Mutating a nanobody against a Mesotoga nucleotidyl transferase domain

The target, a polymerase nucleotidyl transferase domain-containing protein from Mesotoga, had the sequence: MADNDLNLLLDQIVQLASPIRVLLFGSRARGEGSVTSDYDLLVIVKDGEGRRSTAQMLYREIKGVKTPFDIIVATESDIADYADNPFMVFKSALKEGSIIWDGQ

The starting nanobody had the sequence: QVQLQESGGGLVQPGGSLRLSCAASGSISEIYKMGWYRQAPGKQREPVAISRLYNPDRYAEPVKGRFTISRDNAQNKVYLQMNSLKPEDTAVYYCWLLELDGLEPSWGQGTQVTVSS

Predicted starting complex, target first:
């Protein structure tokens, strides 16, 4: 079930970062979270986009979302190069996450 | 690479207090999250307290109200004040750090905390 805060967050991520895909992961993706649980999002951008600058911009510009959110930004190459690496910060997102936006 | 060094662990009686410290050194860009995980014998490593750059500090339920995380950004240090310690808090405590553009977190070697009579 989508909620209004998640939709507001996602719409802004898409508008601001033009991502390739966005995945929701963590307790909410596992069905273990409550309506007050943090959102854990993997935002996949095309190669050439700066991961740090994109994360900084998203945290600076997103407004009106009451639920705390954590964003991991990765490029297409990051995903392709490390999809099977168990130590990558986005491992759980790729293994257990739900695609909530696909711009392909 | 980032290196993490914990200190402050030890043996303490139930109800006592300890303060853990962790210093980060090396090539550090912007710290996104920094904090503490713990692992008791026979259990999975679990989060305890995490200082987050853009969000309020987060605490595991068993430690809320008893543990306080704090951060010294100028020295790249994080502290864990542990009050009202219980035998259930016995574990190896690991410092943990994720840079804003990091793909893999850094871990310390761990410091033993033992709460026993």

The site combined a helical face of the target (R51, R52, A55, Q56 and Y59), an acidic patch (D38, D40 and D70) and a hydrophobic loop (F87 to F90). The nanobody's CDR1 and CDR2 met the helix and the acidic patch, while CDR3 spanned the helix and the loop. Numbering is sequential along each chain and follows no antibody scheme. All structures and binding outcomes were computational predictions, and none was measured.

The first round combined Y32M in CDR1 with L100R in CDR3, and the variant was predicted to bind far worse than the starting design, which remained the current lead. Y32 had hydrogen-bonded to target Y59, D70 and the I71 backbone, while L100 had rested against target R52, A55 and Q56. The variant could not be placed reliably. An arginine beside target R52 might be repelled, but neither mutation could be blamed individually.

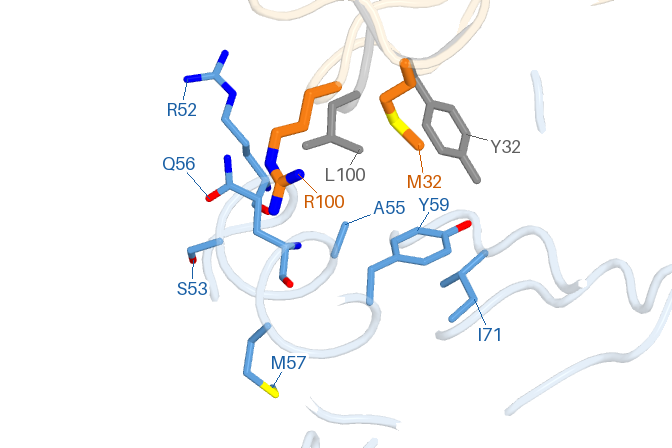
Y32M and L100R are overlaid on the earlier pose near target R52, A55, Q56, Y59 and I71, with old side chains gray, new ones orange and target residues blue. Only one of the repeated predictions is pictured each time, with dashes for its possible hydrogen bonds; the discussion ignores those that don't recur across predictions.

D101N, in CDR3, was expected to give a far weaker binder. The aspartate had lain against target R52, and with asparagine no dependable pose emerged. Because the two side chains are similar in shape, the loss suggested that negative charge mattered here.

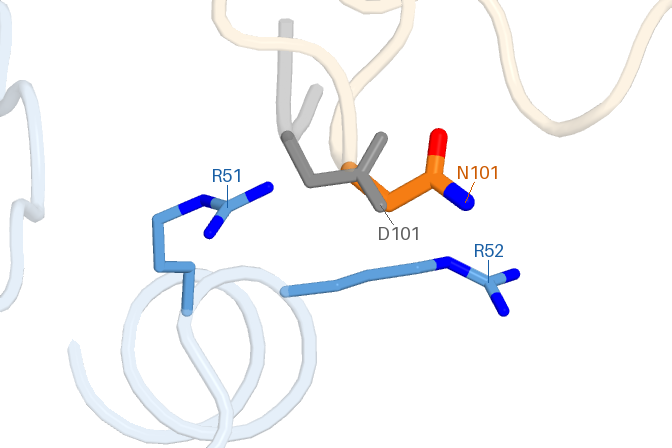
D101N is shown with target R51 and R52.

E104G was predicted to diminish binding sharply. This CDR3 glutamate had touched target F87 and M88, whereas the variant's placement was uncertain. Glycine may have both removed that contact surface and loosened the loop.

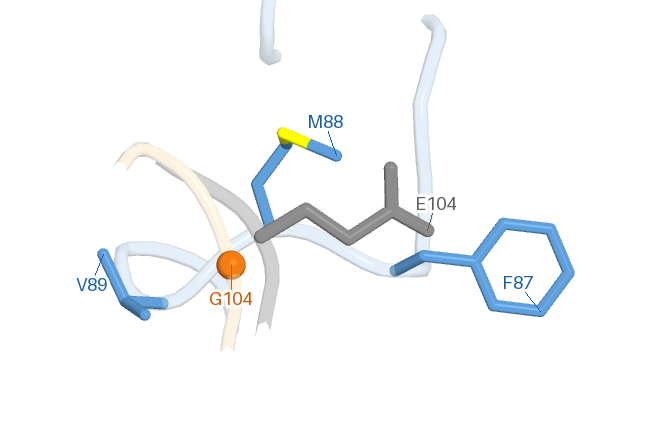
E104G is shown with target F87, M88 and V89.

S29K in CDR1 and N55M in CDR2 were together predicted to bind better, and both entered the current lead. S29 had only grazed target R52, while lysine lay against it despite their like charges. N55 had hydrogen-bonded to target D70 and the F69 backbone, and methionine instead nestled against target Y59, P68 and F69, a nonpolar surface suited to its flexible chain. Binder P56 also reached target P68, and binder R58 gained a salt bridge to target D40. The gain could not be assigned to either mutation alone.

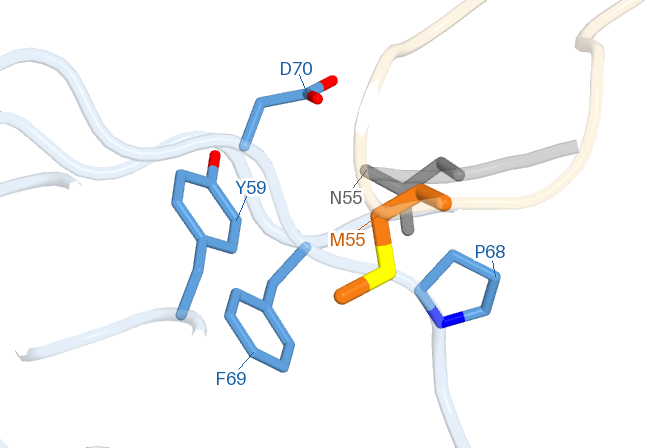
N55M is shown with target Y59, P68, F69 and D70.

With L98K in CDR3, the nanobody was expected to be a much weaker binder. Leucine had made a hydrophobic contact with target V89, and the lysine variant had no trustworthy pose. A charge was probably costly against this nonpolar loop.

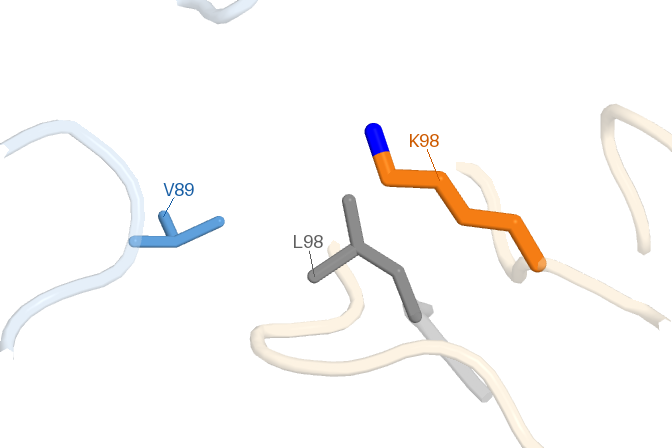
L98K is shown with target V89.

L100V was predicted to bind worse. In the current lead, leucine lay against target A55 and Q56, but valine contacted target R52 instead, and binder Y32 lost its hydrogen bond to the target I71 backbone. The shorter side chain seemed to cover the helix less well.

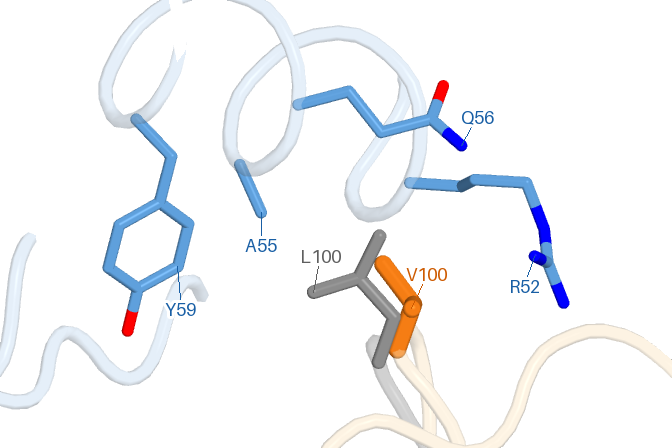
L100V is shown with target R52, A55, Q56 and Y59.

The next round, M55F, was predicted to diminish binding. Phenylalanine kept methionine's contacts with target P68 and F69 but not with Y59, which binder L100 now touched. Binder R52 lost its salt bridge to target D70, binder P56 left target P68, and the Y32 bond to target I71 disappeared. A rigid ring apparently fitted less well than a flexible chain.

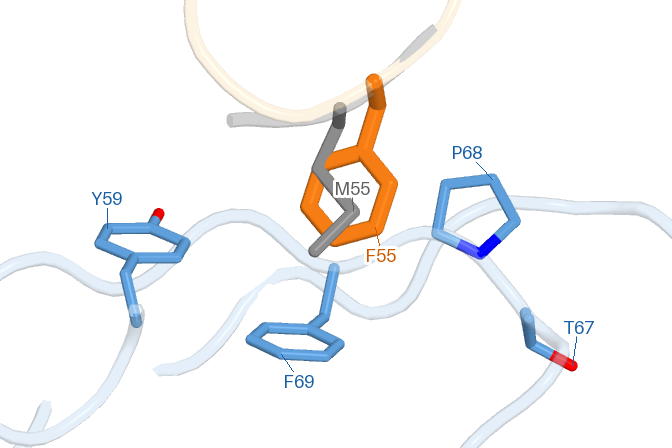
M55F is shown with target Y59, T67, P68 and F69.

M55G was also expected to yield a weaker binder. Glycine kept no consistent contact with the target, and binder Y32 lost its hydrogen bond to target D70. Taken with the phenylalanine result, this suggested that the surface needed filling by a side chain able to adapt to it.

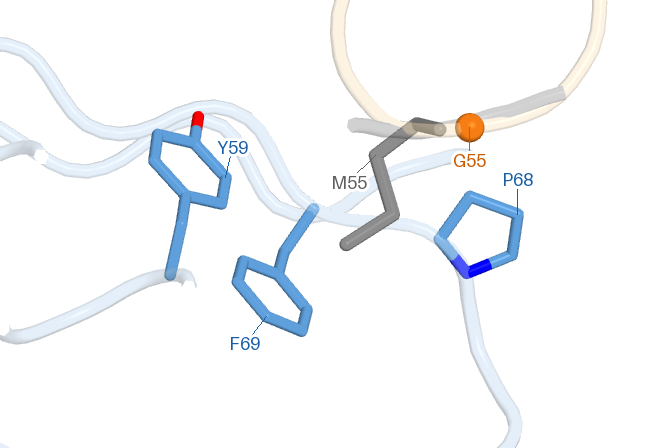
M55G is shown with target Y59, P68 and F69.

L53K, in CDR2, was predicted to boost binding and joined the current lead. Neither leucine nor lysine touched the target consistently. Elsewhere, binder L100 gained contact with target Y59, while a salt bridge from binder E30 to target R52 and the Y32 bond to target I71 were lost. These shifts did not clearly explain the improvement.

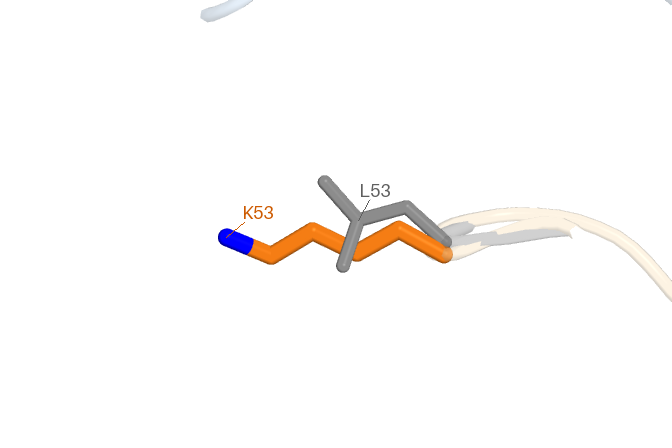
L53K is shown with no target residue near enough to be drawn.

The CDR1 mutation E30W was predicted to bind far worse. Glutamate had hydrogen-bonded to target Q56, whereas tryptophan only brushed target Q56 and R52. Binder K29 drew away from target R52, and Y32 traded its bond to target D70 for one to I71. This polar, positively charged stretch of helix probably suited an acid better than a bulky ring.

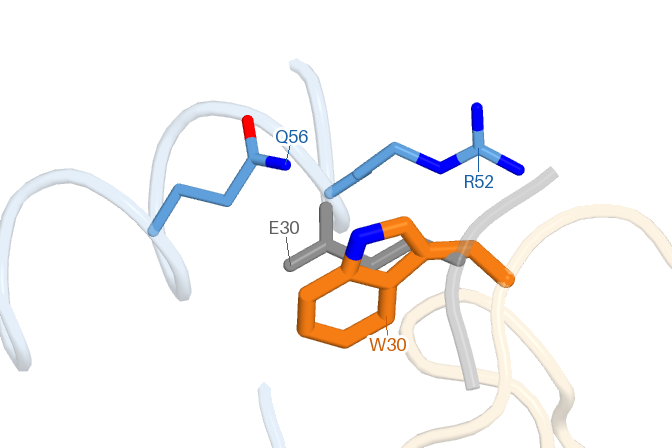
E30W is shown with target R52 and Q56.

K33L, also in CDR1, was expected to weaken binding. Lysine had formed a salt bridge with target D70, which leucine hardly reached. Binder Y32 also lost its bond to that aspartate, and L100 left target Y59. Restored links from binder E30 to target R52 and from Y32 to target I71 apparently did not make up for the missing charge pair.

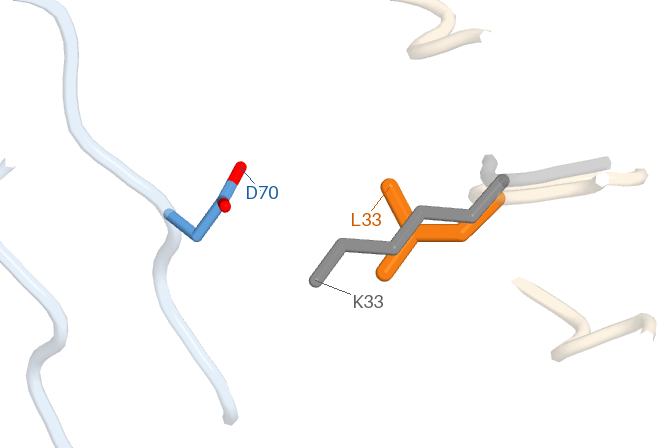
K33L is shown with target D70.

D101Y was predicted to diminish binding greatly. In the current lead, D101 lay against target R51 and R52, hydrogen-bonding to R51 through its backbone and forming a salt bridge with R52. The tyrosine variant could not be positioned with confidence. As with asparagine, loss of charge was a likely cause, perhaps compounded by bulk.

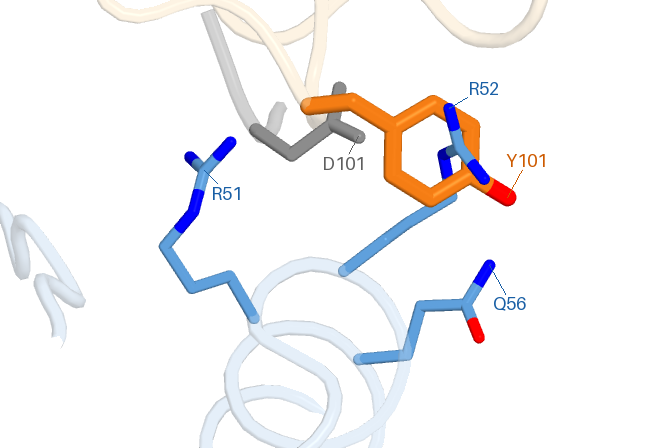
D101Y is overlaid on the earlier pose beside target R51, R52 and Q56.

Y32N was predicted to bind better and was carried into the current lead. Tyrosine had lain against target Y59 and D70 and hydrogen-bonded to both, while asparagine made only glancing contact with Y59. The contacts did not account for the gain, but the tyrosine appeared dispensable in this background.

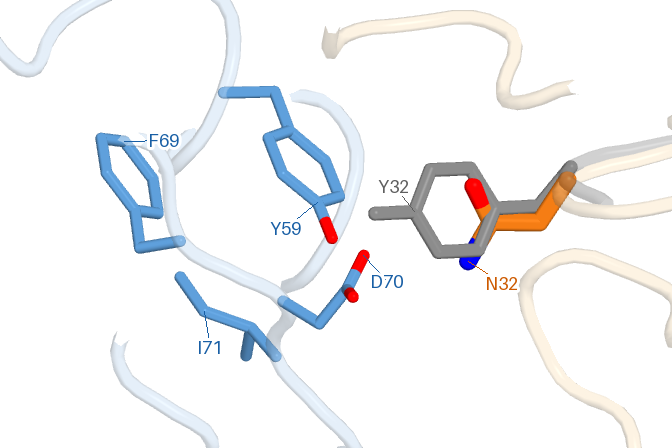
Y32N is shown with target Y59, F69, D70 and I71.

The CDR2 mutation Y54I was expected to produce a far weaker binder. Both side chains contacted target Y59, and the only contact lost was between binder L100 and target R52. A flat aromatic ring may have matched Y59 better than a branched chain, although the contacts alone did not explain so large a drop.

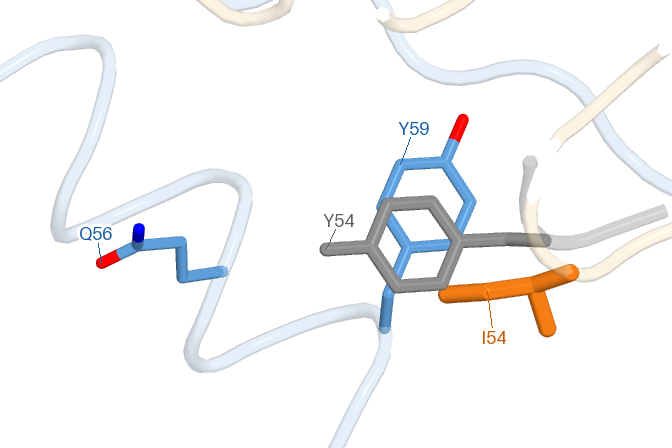
Y54I is shown with target Q56 and Y59.

R58E in CDR2, paired with D101E, was predicted to bind about as well as the current lead, and neither was retained. R58 had formed a salt bridge with target D38, whereas glutamate placed a like charge near target D38 and D70. E101 kept the backbone bond to target R51 and still touched target R52, though without a salt bridge. Binder E30 regained its own salt bridge to that arginine as K29 lost contact. The mutations might each have been tolerated, or their effects might have cancelled.

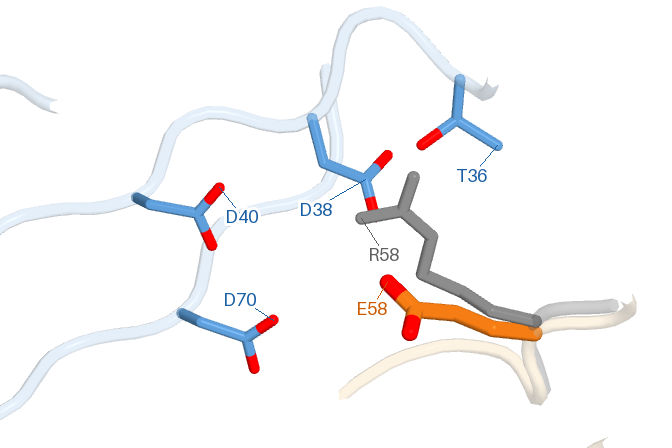
R58E is shown with target T36, D38, D40 and D70.

D101L was predicted to bind far worse. Leucine preserved the backbone bond and the contacts with target R51 and R52, but could not form the salt bridge. Binder K29 and L100 lost contact with target R52, and L100 also left target Y59, although E30 again paired with the arginine. Every uncharged replacement at position 101 had thus fared badly, while glutamate was tolerated alongside R58E, which pointed to a need for negative charge.

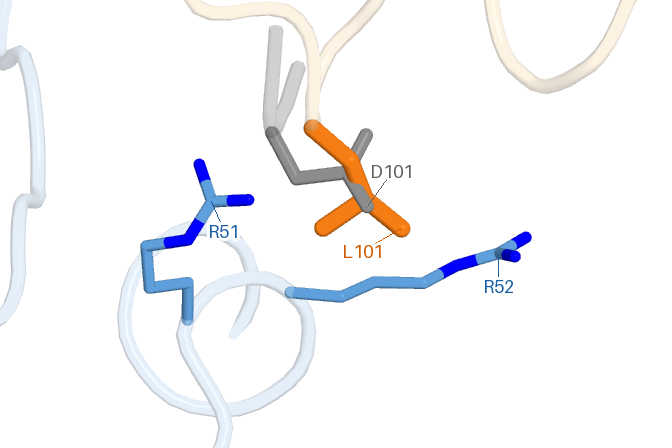
D101L is shown with target R51 and R52.

The best design carried S29K, Y32N, L53K and N55M. It was predicted to bind far better than the starting nanobody, with moderate confidence in the modelled interface.

Its sequence was: QVQLQESGGGLVQPGGSLRLSCAASGSIKEINKMGWYRQAPGKQREPVAISRKYMPDRYAEPVKGRFTISRDNAQNKVYLQMNSLKPEDTAVYYCWLLELDGLEPSWGQGTQVTVSS

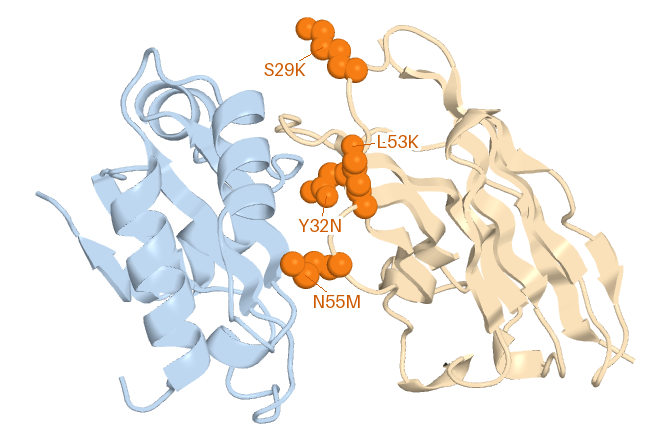
The final complex is shown with the target pale blue, the binder pale orange and the side chains that differ from the start as orange spheres.

Overall, the predictions favored a binder that matched the target's charges and covered the nonpolar surfaces between them. On the polar side, they favored an acid at binder position 101 beside target R51 and R52, glutamate at 30 near target Q56, and lysine at 33 against target D70. Binder R52 and R58 also paired with the acidic patch, although the former was never mutated and the latter was not shown to be essential.

For the nonpolar surfaces, the predictions favored flexible methionine at binder position 55 against target Y59, P68 and F69, tyrosine at 54 against target Y59, leucine at 100 along the helix and leucine at 98 against target V89. Binder E104 and the untested L103 completed the contact with the hydrophobic loop. Asparagine at 32 and lysine at 53 were preferred for unclear reasons, and lysine at 29 was supported only in combination. The changes to avoid were neutralizing positions 33 or 101, placing a charge at 98, introducing a bulky ring at 30 or 55, and cutting back the side chains at 54, 55, 100 or 104.